The starting design is a nanobody against a bacterial antibiotic biosynthesis monooxygenase. Every structure and binding outcome described here is a computational estimate, and none has been measured.

Target sequence: MPFVTVSHWTATEVTDEMIAKADAKFVPLIKANGATGVQMVRTGDLSICVITQYADAATAQSAQAKIAGLREQVAKEFPMTMTSAHGGDVVGGS

Starting design: DVQLVESGGGLVQPGGSLRLSCAASGFTFSTDSMGWFRQAPGKEREFIGGIGISSGSTYYAVSVKGRFTISRDNSKNTLYLQMNSLRPEDTAVYYCAALVARFFPHFEMKMYWGQGTLVTVSS

Residues are numbered sequentially along each chain, without an antibody numbering scheme. The binder's CDR3 loop lies along a target strand, where its Phe107, Met109 and Met111 form backbone hydrogen bonds with target Gly87, Ala85 and Thr83, respectively. CDR1 and CDR2 meet a target helix bearing Arg71, Glu72, Ala75 and Lys76, while the binder's framework residues Phe37 and Phe47 rest on target Thr10 and Thr81. Each mutant is made from the incumbent, the best design so far, and all mutations are in the binder.

Problem: What happens on changing Asp32 to Glu in CDR1?

Solution: Predicted binding is far weaker, and the starting design remains the incumbent. Asp32 forms a salt bridge with target Arg71. Glu keeps the charge and adds one carbon of reach, which might disturb that pairing, but the mutant cannot be placed reliably on the target, so the cause is uncertain.

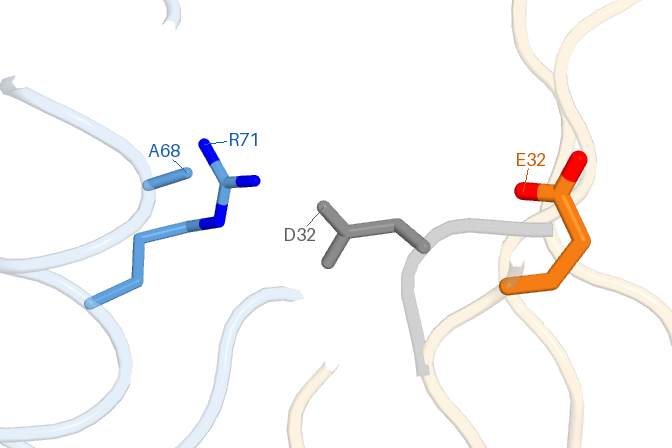
Asp32 to Glu, laid onto the earlier design's pose, with the old side chain in gray, the new one in orange, and target Ala68 and Arg71 in blue. Throughout, dashed lines are the polar contacts of just the one model drawn; the text goes by what most predictions agree on, which may be fewer bonds.

Problem: What if Asp32 to Glu comes with Gly52 to Phe in CDR2 and Phe103 to Trp in CDR3?

Solution: Predicted binding is stronger, and this mutant becomes the incumbent. Glu32 keeps the salt bridge to target Arg71. Where Gly52 only grazes target Glu72, Phe52 lies against both Glu72 and Ala75 on that helix. Phe103 has no consistent partner, whereas the larger Trp reaches target Gln61 and Gln64. Elsewhere, binder Phe107 gains target Thr5, and binder Tyr59 leaves target Lys76. The new rings plausibly help by covering more helix surface, though no single mutation can be credited.

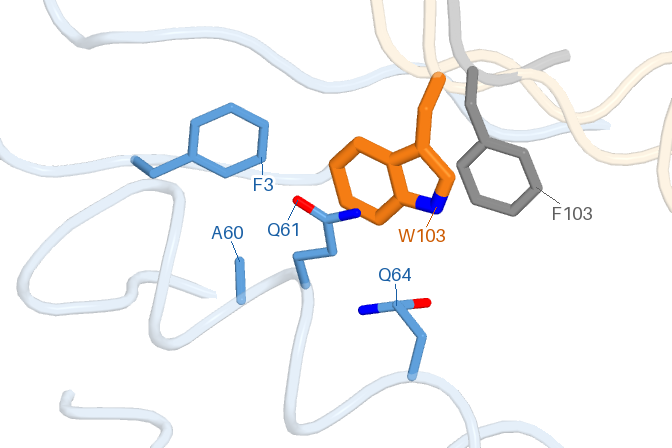
Phe103 to Trp, with target Phe3, Ala60, Gln61 and Gln64.

Problem: How does Phe52 to Tyr, which adds a hydroxyl to the ring, compare?

Solution: It weakens predicted binding, so Phe52 stays. Tyr retains the packing against target Glu72 and Ala75 and adds a hydrogen bond to the backbone of target Arg71. That bond may not repay the cost of taking the hydroxyl out of water.

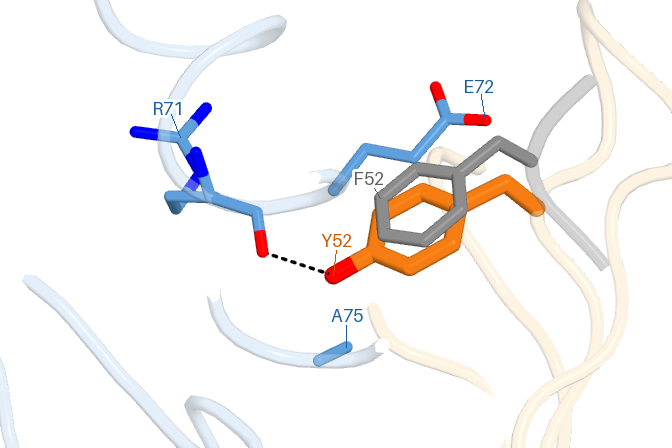
Phe52 to Tyr beside target Arg71, Glu72 and Ala75.

Problem: What follows from Phe52 to Met, together with Trp103 to Phe and Met111 to Pro in CDR3?

Solution: The mutant is predicted to bind far more weakly than the incumbent. Met52 holds target Glu72 but loses Ala75, and Phe103 gives up target Gln61 and Gln64. Pro111 touches target Ser84 in place of Thr83. Other contacts shift both ways, with binder Phe37 gaining target Thr10 and binder Met109 losing target Arg71. Reduced helix coverage and a rigid proline beside the target strand could both contribute.

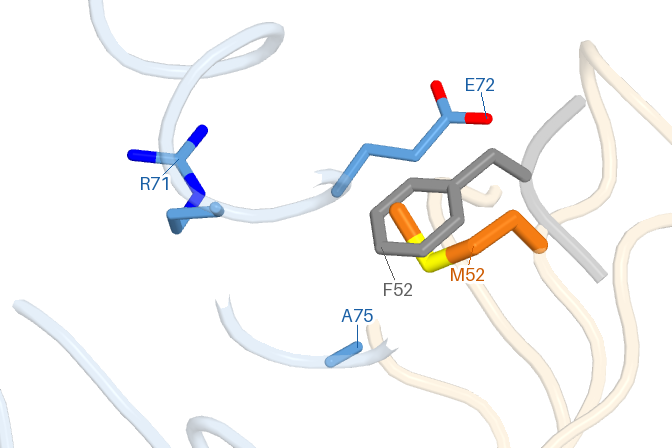
Phe52 to Met, with target Arg71, Glu72 and Ala75.

Problem: How do Glu32 to Gln, Trp103 to Gln and Phe107 to Thr fare together?

Solution: Predicted binding drops sharply, and the incumbent stands. No dependable pose emerges, so any explanation rests on the old contacts. Neutral Gln32 cannot form a salt bridge with target Arg71. The other mutations put smaller polar groups in place of the rings that cover target Gln61 and Gln64 on one side and target Thr5, His86 and Gly87 on the other.

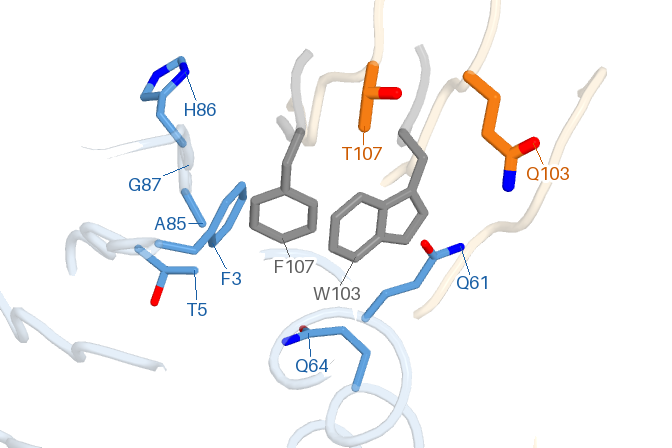
Phe107 to Thr and Trp103 to Gln, laid onto the earlier pose near target Thr5, Gln61, Gln64 and His86.

Problem: What does Phe52 to Val do on its own?

Solution: Much weaker binding is predicted, and Phe52 is kept. Val still touches target Glu72 but no longer reaches Ala75. Hydrophobic character alone seems insufficient here, as a short, branched side chain cannot span the helix the way a flat ring does.

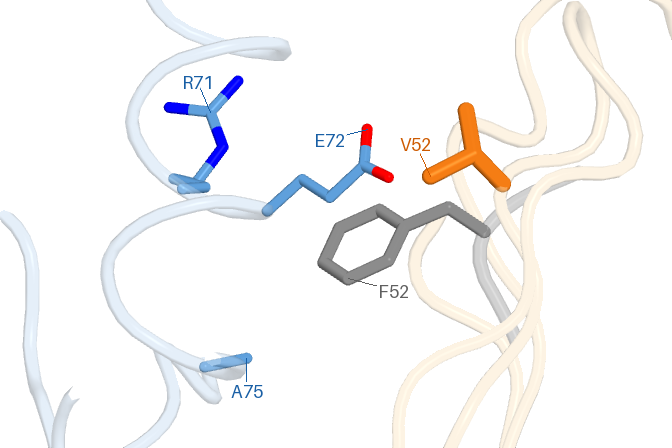
Phe52 to Val beside target Arg71, Glu72 and Ala75.

Problem: What is the effect of Phe107 to His in CDR3?

Solution: Predicted binding is weaker, so Phe107 remains. His preserves the backbone hydrogen bond to target Gly87 but loses the packing against target Thr5, His86 and Gly87. Binder Trp103 also loses target Gln64, and binder Met109 loses target Arg71, although binder Phe37 and Tyr59 gain contacts. The smaller, more polar ring probably fills this site less well.

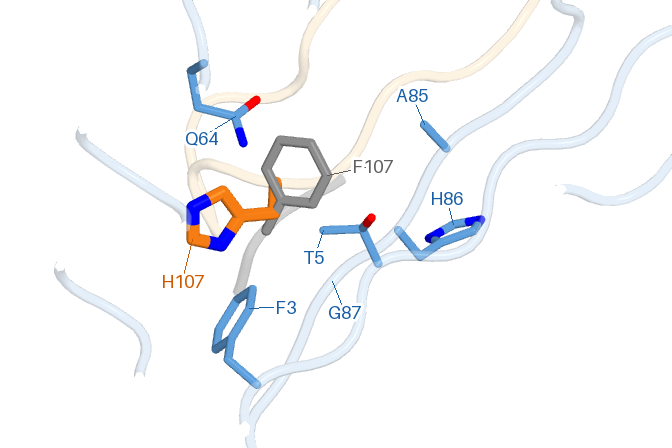
Phe107 to His among target Thr5, Gln64, His86 and Gly87.

Problem: What comes of Thr58 to Asp in CDR2, with Trp103 to Leu and Met109 to Trp in CDR3?

Solution: Binding is predicted to be far weaker, and none of the three is kept. The mutant's placement is uncertain. In the incumbent, Thr58 has no regular target contact, while flexible Met109 fits against target Arg71, Met82 and Ala85. A bulky Trp may crowd that junction of helix and strand, and Leu103 offers less surface to target Gln61 and Gln64.

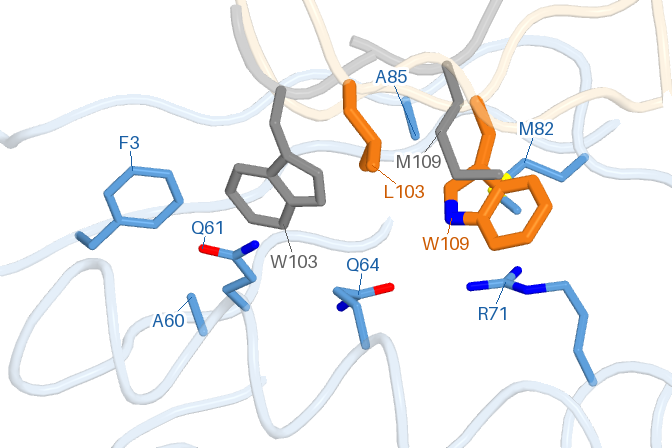
Met109 to Trp and Trp103 to Leu, with target Gln61, Gln64, Arg71, Met82 and Ala85.

Problem: How does CDR3 respond to Leu99 to Trp, Trp103 to Tyr and Phe107 to Asn?

Solution: The incumbent stays, as predicted binding is much weaker. Leu99 only brushes target Met82, Thr83 and Ser84, and without a trustworthy pose it is unclear whether Trp fits there. Tyr103 shrinks the ring facing target Gln61 and Gln64, and Asn107 removes the one lying on target His86 and Gly87. Either could cost packing.

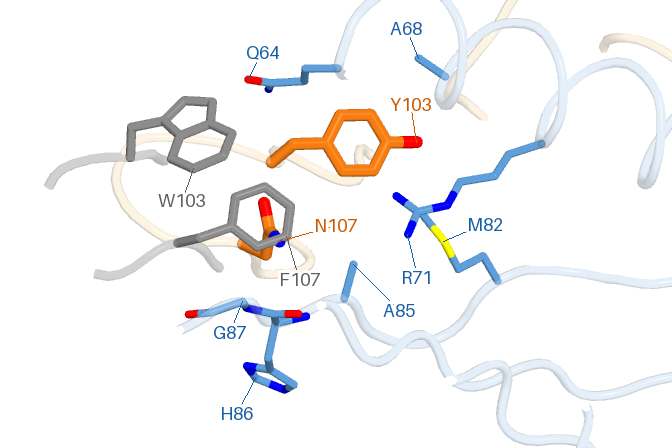
Phe107 to Asn and Trp103 to Tyr, with target Gln64, Ala85, His86 and Gly87.

Problem: What about Ala101 to Lys, Trp103 to Phe and Phe104 to Tyr, all in CDR3?

Solution: Predicted binding is far weaker, leaving the incumbent in place. Neither Ala101 nor Phe104 has a lasting target contact to lose, whereas Trp103 rests on target Gln61 and Gln64. That makes the loss of Trp a reasonable suspect, but the mutant has no reliable pose and the three effects cannot be separated.

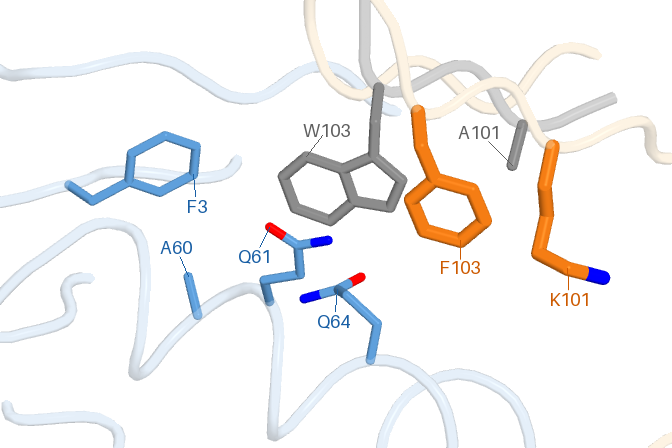
Trp103 to Phe and Ala101 to Lys, with target Phe3, Ala60, Gln61 and Gln64.

Problem: What results from Ser33 to Thr in CDR1, with Ala101 to Lys and His106 to Tyr in CDR3?

Solution: Stronger binding is predicted, and all three pass into the new incumbent. Position 33 has no consistent target contact before or after, and Tyr106 loses the faint touch of His on target Gly87. Lys101 sits close to target Arg71, where the two positive charges would ordinarily repel. These contacts do not explain the gain.

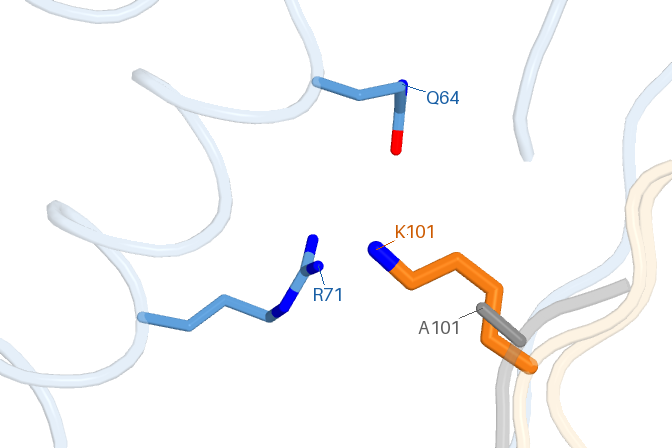
Ala101 to Lys near target Gln64 and Arg71.

Problem: How does CDR2 take Phe52 to Tyr, Ser55 to Leu and Ser57 to Pro?

Solution: Predicted binding weakens greatly, and the mutant is set aside. In the incumbent, Phe52 covers target Arg71, Glu72 and Ala75. Both serines hydrogen bond to target Glu72, and Ser57 also bonds to target Lys76. Leu and Pro lack the hydroxyls that suit these charged partners, and Tyr52 has already lowered predicted binding alone. All may contribute, though the mutant's pose is unresolved.

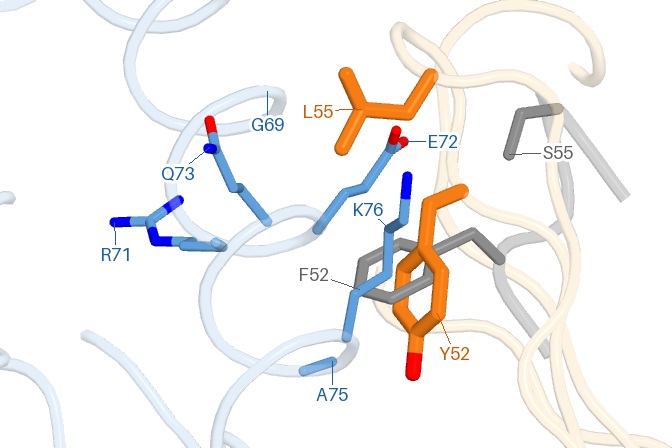
Phe52 to Tyr and Ser55 to Leu, with target Arg71, Glu72, Ala75 and Lys76.

Problem: What happens with Phe29 to Gly in CDR1?

Solution: Predicted binding strengthens, and Gly29 joins the incumbent. Neither residue makes a sustained contact with the target, so the interface offers no direct explanation. Gly could let CDR1 settle differently, but that is conjecture.

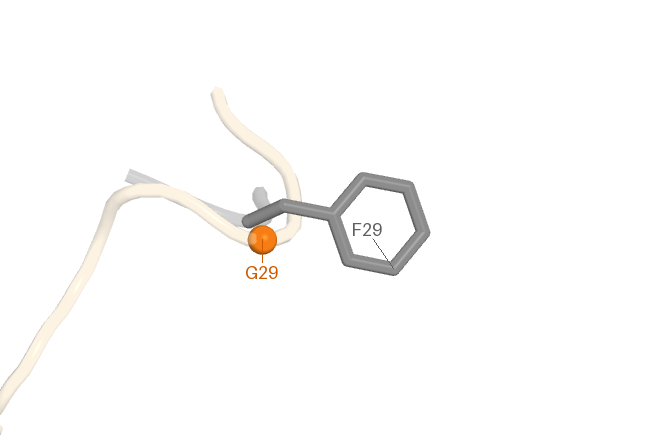
Phe29 to Gly, with no target residue close enough to be drawn.

Problem: How does Glu108 to Phe in CDR3 compare with the incumbent?

Solution: Its predicted binding is far weaker, so Glu108 is retained. Glu both lies against target His86 and hydrogen bonds to it. Phe keeps only the packing, and neighboring binder Phe107 loses its contact with target Gln64. This position appears to need a polar partner for the histidine more than it needs hydrophobic bulk.

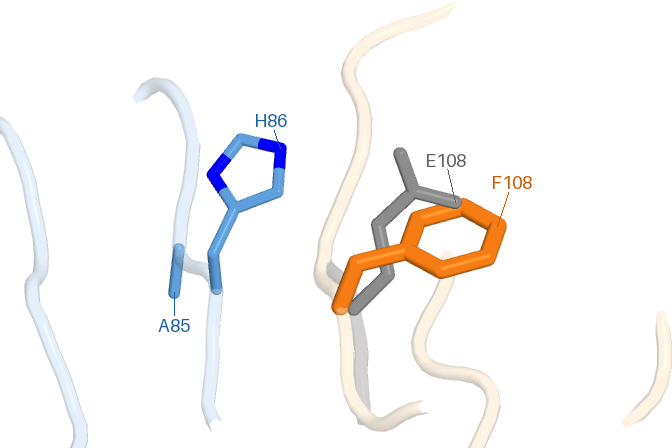
Glu108 to Phe beside target Ala85 and His86.

Problem: What do Tyr59 to Asp in CDR2, Trp103 to Lys and Phe107 to His do together?

Solution: They make predicted binding much weaker, and the incumbent holds. Tyr59 rests on target Ala75 and hydrogen bonds to target Thr81, a span Asp may be too short to cover. Trp103 by now contacts target Phe3, Gln61 and Gln64, with a hydrogen bond to Gln61, and Lys has no comparable flat face. His107 has already reduced predicted binding by itself. The mutant's own contacts cannot be assigned with confidence.

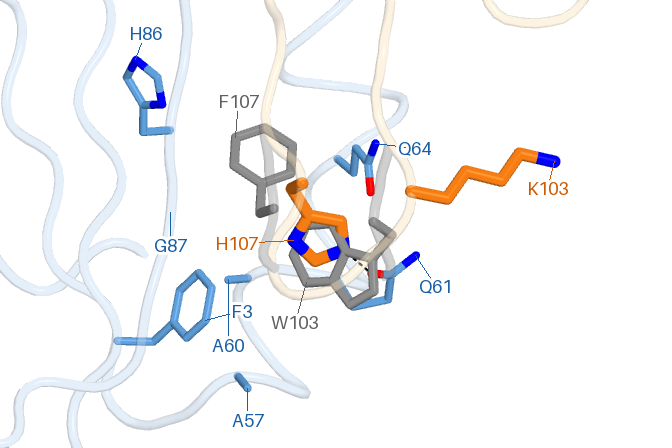
Phe107 to His and Trp103 to Lys, with target Phe3, Gln61, Gln64, His86 and Gly87.

Problem: What is the outcome of Phe52 to Lys, Trp103 to Ser and Phe107 to Thr?

Solution: Far weaker binding is predicted, and the incumbent is unchanged. The mutations remove the rings that cover target Arg71, Glu72 and Ala75, target Phe3, Gln61 and Gln64, and target Thr5, His86 and Gly87. Charged or small polar side chains probably cannot replace that packing, although there is no convincing pose to confirm it.

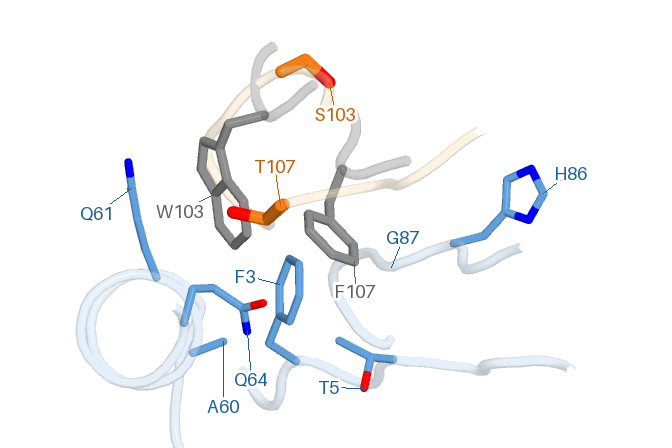
Phe107 to Thr and Trp103 to Ser, laid onto the earlier pose near target Phe3, Thr5, Gln61, Gln64 and His86.

The best design overall carries Phe29 to Gly, Asp32 to Glu, Ser33 to Thr, Gly52 to Phe, Ala101 to Lys, Phe103 to Trp and His106 to Tyr. Its predicted binding is far stronger than that of the starting design, and its interface is modelled with confidence.

Final design: DVQLVESGGGLVQPGGSLRLSCAASGFTGSTETMGWFRQAPGKEREFIGGIFISSGSTYYAVSVKGRFTISRDNSKNTLYLQMNSLRPEDTAVYYCAALVKRWFPYFEMKMYWGQGTLVTVSS

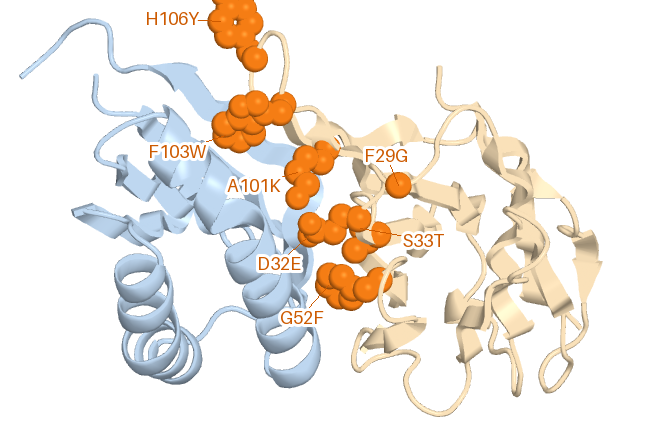
The whole final complex, with the target in pale blue, the binder in pale orange and the side chains that differ from the start as orange spheres.

The predictions favor a binder that pairs its CDR3 backbone with the target strand at Ala85 and Gly87 and covers the nearby surface with large side chains. Along that strand, they prefer binder Phe107 to His, and a hydrogen bonding Glu108 to Phe opposite target His86. Binder Met109 bridges strand and helix, while binder Leu99 and Met111 add packing at target Thr83.

On the helical surface, they favor a plain aromatic ring at binder position 52, where Phe outperforms Tyr and, by a wide margin, Val. Binder Trp103 appears to suit target Gln61 and Gln64, although it is only ever changed alongside other residues. The favored design also keeps an acid at position 32 for target Arg71, a small hydroxyl at position 55 for target Glu72, and Tyr59 between target Ala75 and Thr81.

The changes to avoid, by these predictions, are shrinking the interface rings, making them more polar, and trading a hydrogen bonding side chain for hydrophobic bulk. Glu32 is tolerated only in company with other mutations, and the gains that come with Gly29, Thr33, Lys101 and Tyr106 have no clear explanation in the contacts, so these choices may not transfer to another binder.